The target is a MIP18 family-like domain-containing protein: MSELEKKVRSEVEKLIDPETGLTFGQMKLITEVEEQEPGVVKIDFVPTSPFCPIAFKFAMDIKKAATNVKGIKRAMVYCHGHTMEEAINKMVNK

The starting antibody Fv, its heavy chain (HC) and light chain (LC) each numbered sequentially, is: VH: QVQLVQSGAEVKKPGASVKVSCKAFGYTFTDYPIHWVRQAPGQGLEWVGWIFPDSGITRYAQKFQGRVTMTRDTSISTAYMELSRLRSDDTAVYYCARYNLWLGGAFDSWGQGTMVTVSS VL: DIQMTQSPSSVSASVGDRVTIACQASQYVGSFVNWYQQRPGKAPQLLIYAASNLHSGVPSRFSGSGSGTDFTLTINSLQPEDFATYYCQQVFNEPLTFGGGTKLEIK

Backbone model:
Amino acid sequence: MSELEKKVRSEVEKLIDPETGLTFGQMKLITEVEEQEPGVVKIDFVPTSPFCPIAFKFAMDIKKAATNVKGIKRAMVYCHGHTMEEAINKMVNK
Amino acid sequence: QVQLVQSGAEVKKPGASVKVSCKAFGYTFTDYPIHWVRQAPGQGLEWVGWIFPDSGITRYAQKFQGRVTMTRDTSISTAYMELSRLRSDDTAVYYCARYNLWLGGAFDSWGQGTMVTVSS
Amino acid sequence: DIQMTQSPSSVSASVGDRVTIACQASQYVGSFVNWYQQRPGKAPQLLIYAASNLHSGVPSRFSGSGSGTDFTLTINSLQPEDFATYYCQQVFNEPLTFGGGTKLEIK
């Protein structure tokens, strides 16, 4: 895992689920952080429920946190295991 | 500016099929799921299912599984719902609605409704 | 399936009154309840999303509150154009389900 991947994972895992009060790291929502090319990262997450109504909010929060890490040029975020993941993934990566 | 315009009223006999259209205006059709909701005369609202126009992926309420098919034509920004093997208790107004992910999942725009009457 | 139980089923009130409509979910739905207004012969229109957020263009006399299983729509200073049927909806789980409706009649 690159230093940039470690920094990104650390920052996104600090995010708080407002319904549980737990961090994304405590809930193990973040499944992968992968640098695709220098400064370009892919982040994969799984919401707690396939119907989670705030899964899009989670995706946007992850993208914001990752983009704020020094050295990041672009962050792509992918939701998995959600009935609307295709809509979520399209909208967050626009 | 967002507008959903539905096809006109239909009268059908039991056992027939009906296909209702829903044309989207004023937004990017492929960005938002379209849901279908029906309302029998004098009754409440009942969710039928949804389609995501970009991929064509659908989910249906179990009650309608096997009788409903949702499709779309992205070239004309139009969603369709087809209900087969109609029976008298399918008589309802059928609405299409845009599902807005930015609001945490709300139907922020509705078509005007399509009355489907099933009678012998 | 999550059942949404609305009460009362109908209410009669005067212009200027404060009206409260209740909606109860059969299980936890967080804050993921919407409210719609349906005027006679018209499609429903969004009033409140995520329990308490006023949709764009909706008058401030409408407000929503609640979380978990108990939700309330309040109309302050009722106007003639507010006579309609009101529906709550949960979007926490599929199937998405609506309350049975509350018909508001203006005296």

Every structure and outcome here reflects a computed view of the interface rather than a laboratory measurement.

In the first round, variant HC Y99D is predicted to be affinity-enhancing. The tyrosine, in CDR-H3, lies against target M84, which the shorter aspartate only grazes. HC P33 now meets M84, while HC L101 loses target I88 and HC W102 loses target M91. The contacts do not readily explain the gain, though removing the ring may let the methionine settle more comfortably. This variant becomes the current lead.

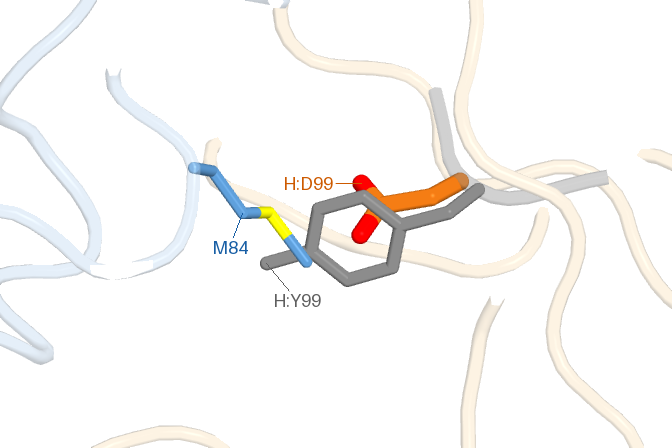
HC Y99D beside target M84, with the old side chain gray, the new one orange and the target residue blue. In every panel, a dashed line is a polar contact in that particular model; the discussion ignores those that don't recur across predictions.

Carrying LC F32W, the binder is expected to attach less firmly than the current lead. In CDR-L1, phenylalanine rests against target E19, P53 and I54, whereas tryptophan keeps only P53 and I54. The hydrogen bond to E19 also passes from LC S31 to LC Y28, suggesting that the larger ring nudges the loop. Phenylalanine stays.

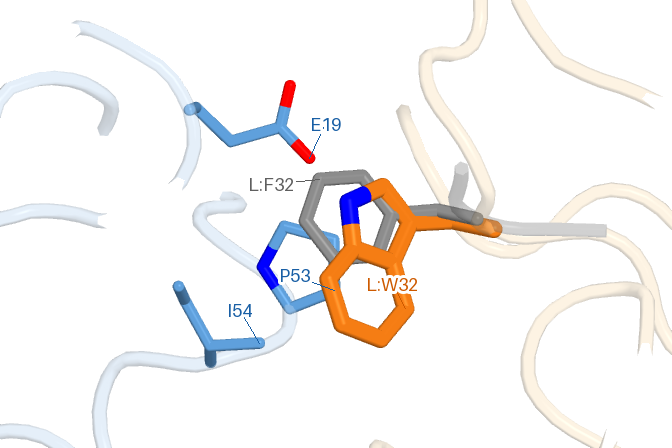
LC F32W with target E19, P53 and I54.

With HC D31P in place, the modelled engagement of the target is far worse. This CDR-H1 aspartate forms salt bridges to target K90 and K94 and leans on M91. With proline, the complex cannot be placed reliably, so there are no new contacts to read. Losing the charge and constraining the backbone could both contribute, and the replacement is dropped.

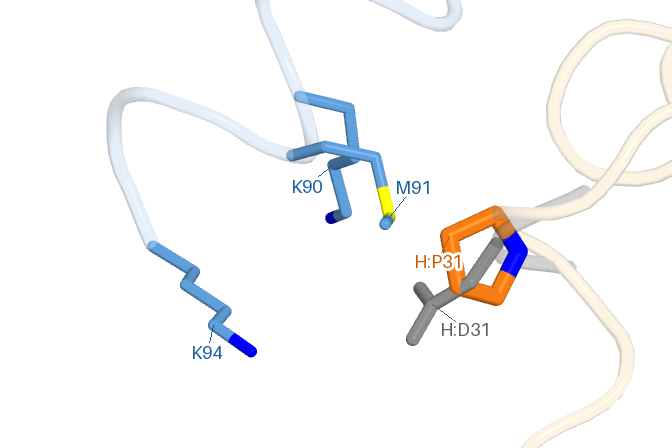
HC D31P with target K90, M91 and K94.

With HC P33F, predicted binding falls sharply. The compact proline in CDR-H1 fits against target M84 and A87, while the phenylalanine variant yields no trustworthy arrangement. A large aromatic ring probably has no room so close to the target helix, and the current lead keeps its proline.

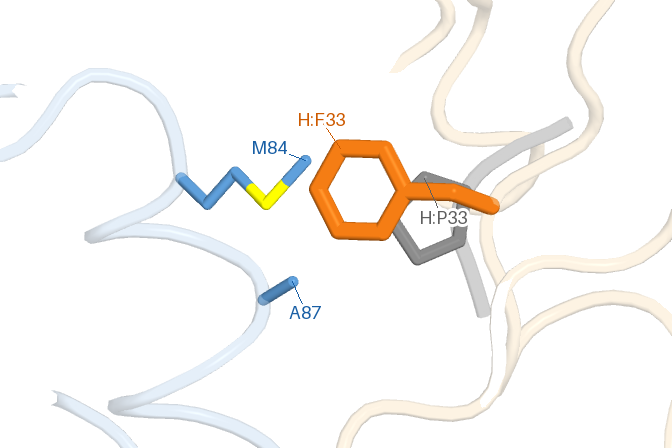
HC P33F with target M84 and A87.

Variant LC F92V is computed to preserve affinity. In the current lead, this CDR-L3 phenylalanine only brushes target F51 and P53, and valine does likewise. The ring appears to add little here, but valine offers no advantage and is not adopted.

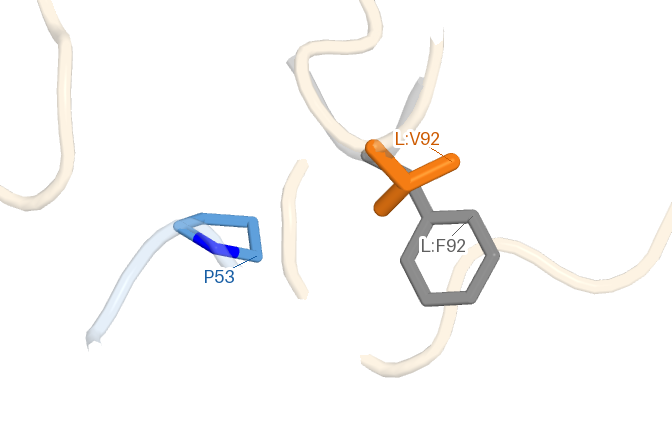
LC F92V beside target P53.

Carrying HC I57K, the binder is predicted to hold the target more firmly. The isoleucine in CDR-H2 makes only glancing contact with target E86. Lysine donates a hydrogen bond to the backbone of target T83, and elsewhere HC L101 picks up target M91. A long, flexible donor seems to suit this spot, and its positive charge may also be welcome near E86. The current lead is now HC Y99D+I57K.

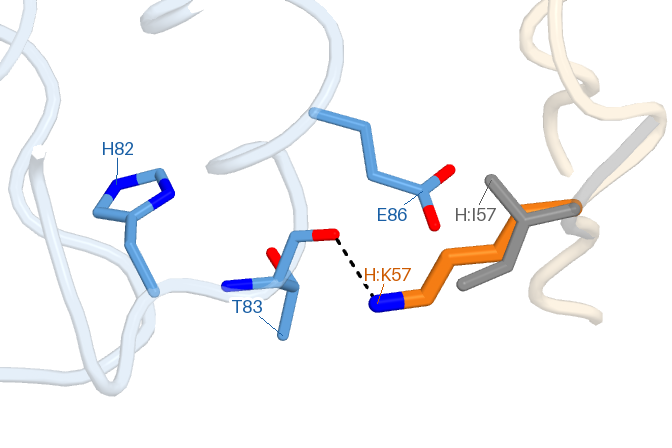
HC I57K with target H82, T83 and E86.

With HC G104L in place, the target is engaged better in the prediction. Glycine in CDR-H3 scarcely reaches target P53, but leucine lays a hydrophobic side chain against it. HC L101 trades target M91 for I88, and HC W102 regains M91. At target E19, LC Y28 takes over the hydrogen bond from LC S31, and LC F32 loses contact. Filling the space beside P53 is the likely benefit, perhaps helped by these shifts, and the leucine joins the current lead.

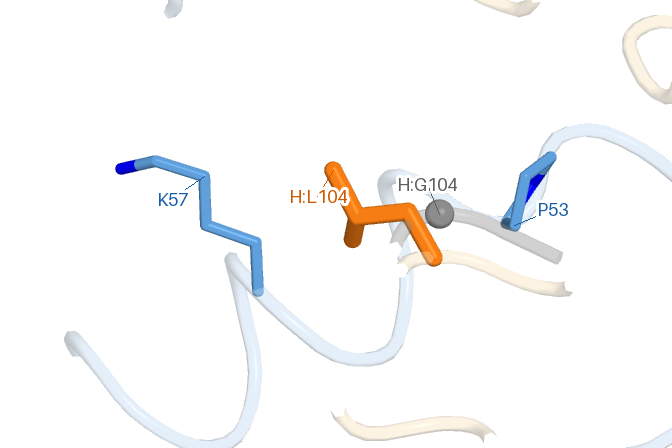
HC G104L with target P53 and K57.

With HC F52Y, computed binding stays about level. Either ring in CDR-H2 covers target E86 and A87, and the added hydroxyl finds no evident partner. HC T30 loses its backbone hydrogen bond to target K90, and HC D31 its packing against target K94, at little apparent cost. Phenylalanine is retained.

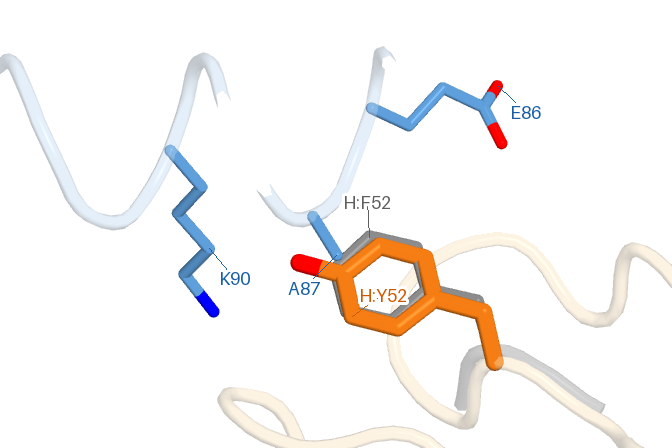
HC F52Y with target E86, A87 and K90.

Variant HC W102Y is modelled as affinity-preserving. The CDR-H3 tryptophan spans a hydrophobic patch formed by target F56, M60 and M91. Tyrosine gives up M60, while HC F52 gains contact with target K90 and LC F32 with target E19. A smaller aromatic seems sufficient, possibly with that compensation, but the current lead is unchanged.

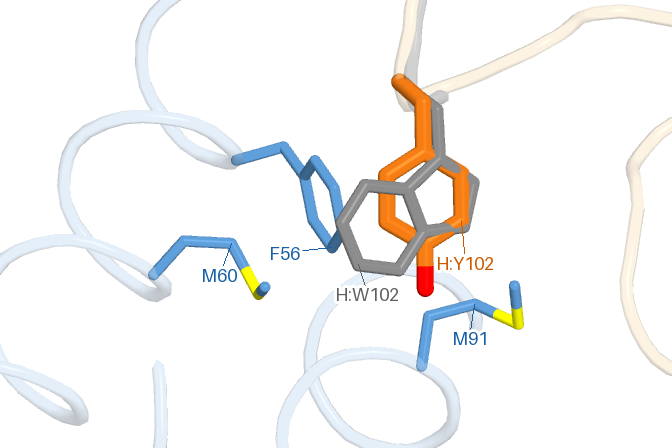
HC W102Y with target F56, M60 and M91.

Carrying LC Y28N, the binder is expected to attach about as firmly as before. The CDR-L1 tyrosine hydrogen-bonds to target E19, whereas the shorter asparagine makes no lasting contact with the target. That bond appears to be worth little, as often happens where water can substitute. The replacement is not carried forward.

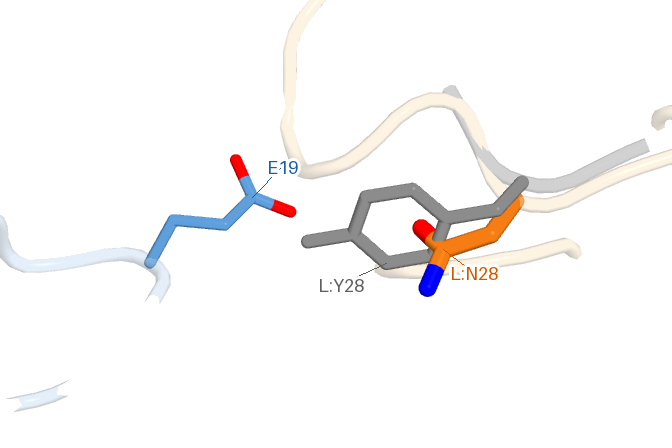
LC Y28N beside target E19.

With HC W50M in place, predicted engagement is worse than for the current lead. The CDR-H2 tryptophan lies across target T83 and M84, but methionine reaches only M84. A new contact between HC F52 and target K90 does not make up the difference. The broad, rigid indole probably supports this target loop better than a flexible chain can, and it stays.

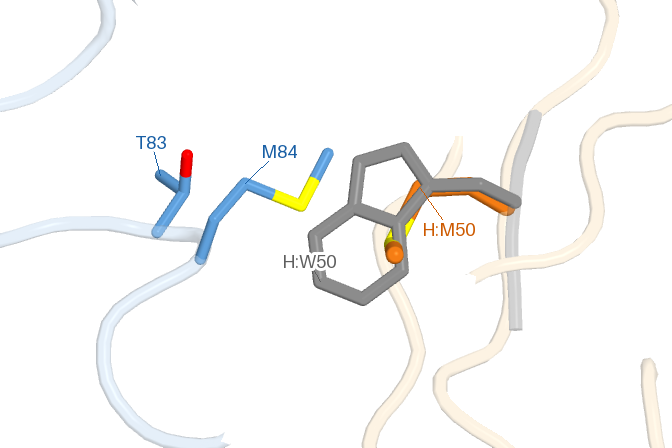
HC W50M with target T83 and M84.

With HC K57Y, modelled binding drops steeply. The hydrogen bond to the target T83 backbone disappears, and tyrosine merely skims T83 and E86. HC D31 also stops packing against target K94, although that was tolerated in the HC F52Y round. Since isoleucine and tyrosine both trail lysine, the position seems to favor a slender, positively charged donor. Lysine remains.

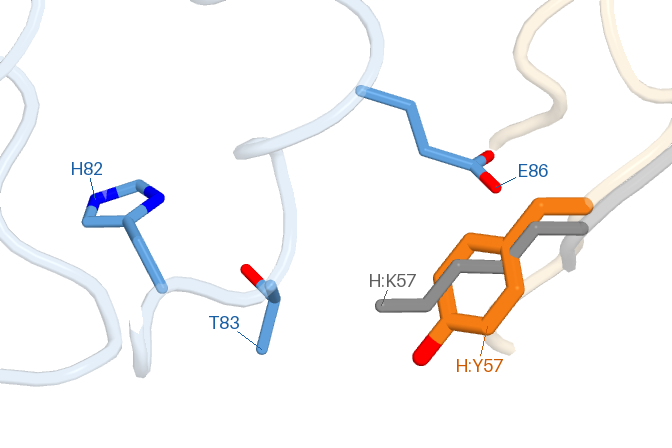
HC K57Y with target H82, T83 and E86.

Variant LC F32T is predicted to leave affinity much as it is. In the current lead, phenylalanine contacts target C52, P53 and I54. Threonine keeps only P53, which LC V91 now also meets, and HC D31 again loses its packing on target K94. Taken with the tryptophan result, this suggests that the site tolerates shrinking better than enlargement. The current lead stands.

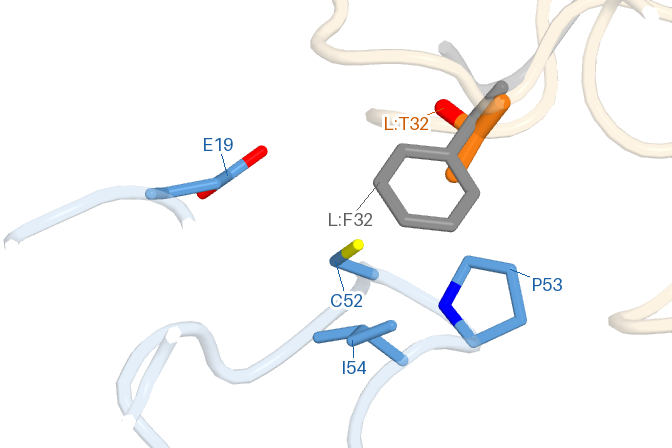
LC F32T with target E19, C52, P53 and I54.

Carrying LC G30Y, the binder is computed to attach with roughly equal firmness. The CDR-L1 glycine hardly touches target E19, whereas tyrosine lies against it. LC F32 also reaches E19, and LC S31 replaces LC Y28 as its hydrogen-bond partner, while HC D31 loses packing against target K94. Extra contact around the glutamate brings no clear net benefit, so glycine is kept.

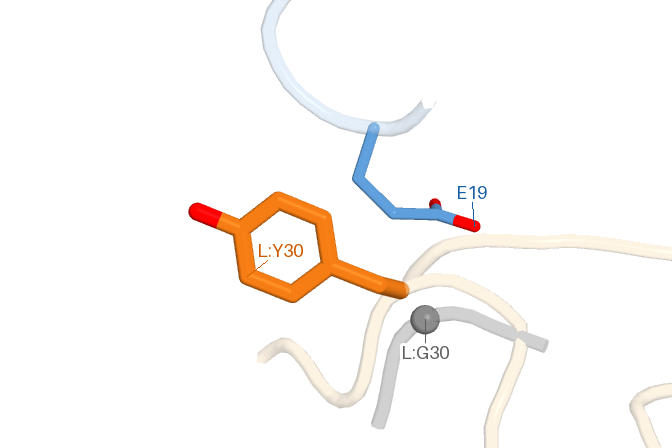
LC G30Y beside target E19.

With LC N93L in place, predicted binding holds about steady. Both asparagine and leucine in CDR-L3 sit against target F51, and elsewhere HC D31 loses contact with target M91. A more hydrophobic neighbor for F51 apparently earns little, and the replacement is set aside.

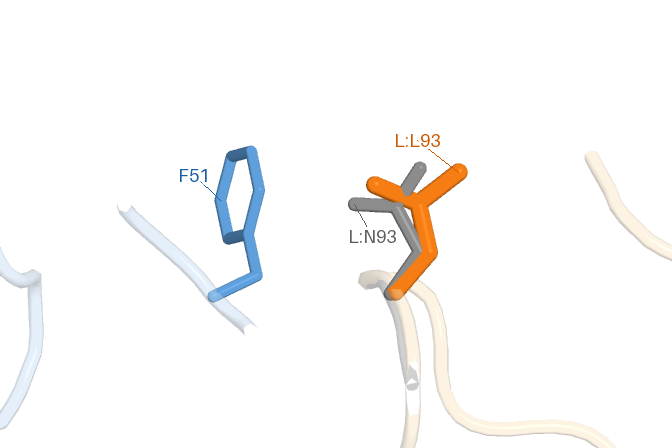
LC N93L beside target F51.

The best design of the series is HC Y99D+I57K+G104L, which has a confidently modelled interface and is predicted to bind far better than the start: VH: QVQLVQSGAEVKKPGASVKVSCKAFGYTFTDYPIHWVRQAPGQGLEWVGWIFPDSGKTRYAQKFQGRVTMTRDTSISTAYMELSRLRSDDTAVYYCARDNLWLLGAFDSWGQGTMVTVSS VL: DIQMTQSPSSVSASVGDRVTIACQASQYVGSFVNWYQQRPGKAPQLLIYAASNLHSGVPSRFSGSGSGTDFTLTINSLQPEDFATYYCQQVFNEPLTFGGGTKLEIK

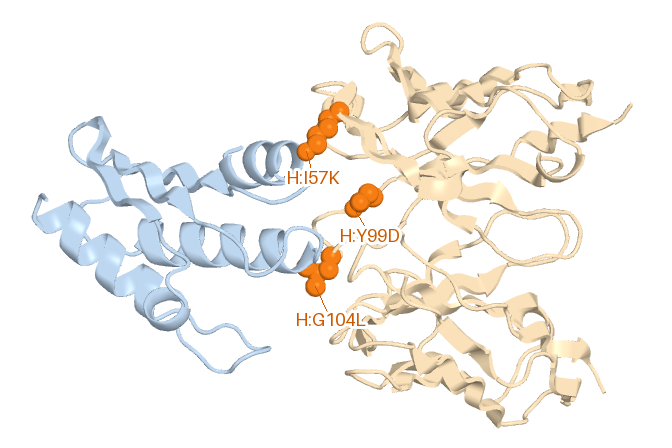
The whole final complex, with the target pale blue, the binder pale orange and the side chains that differ from the start as orange spheres.

For this target, the predictions favor a binder anchored by its heavy chain along the stretch from target T83 to K94. They favor aspartate at HC 31 facing target K90 and K94, compact proline at HC 33 against M84 and A87, broad tryptophan at HC 50 across T83 and M84, and lysine at HC 57 reaching the T83 backbone. In CDR-H3, they prefer aspartate to tyrosine at HC 99 and leucine to glycine at HC 104, beside target P53, while either tryptophan or tyrosine serves at HC 102. HC 52 likewise accepts phenylalanine or tyrosine. HC T30, Y32, D54, S55, R59 and L101 also contact the target, but their preferences are untested.

The light chain is more forgiving, and none of its replacements around target E19, F51 and P53 improves predicted binding. The changes to avoid are proline at HC 31, a bulky ring at HC 33 or HC 57, methionine in place of the HC 50 indole, and enlargement of LC 32 to tryptophan.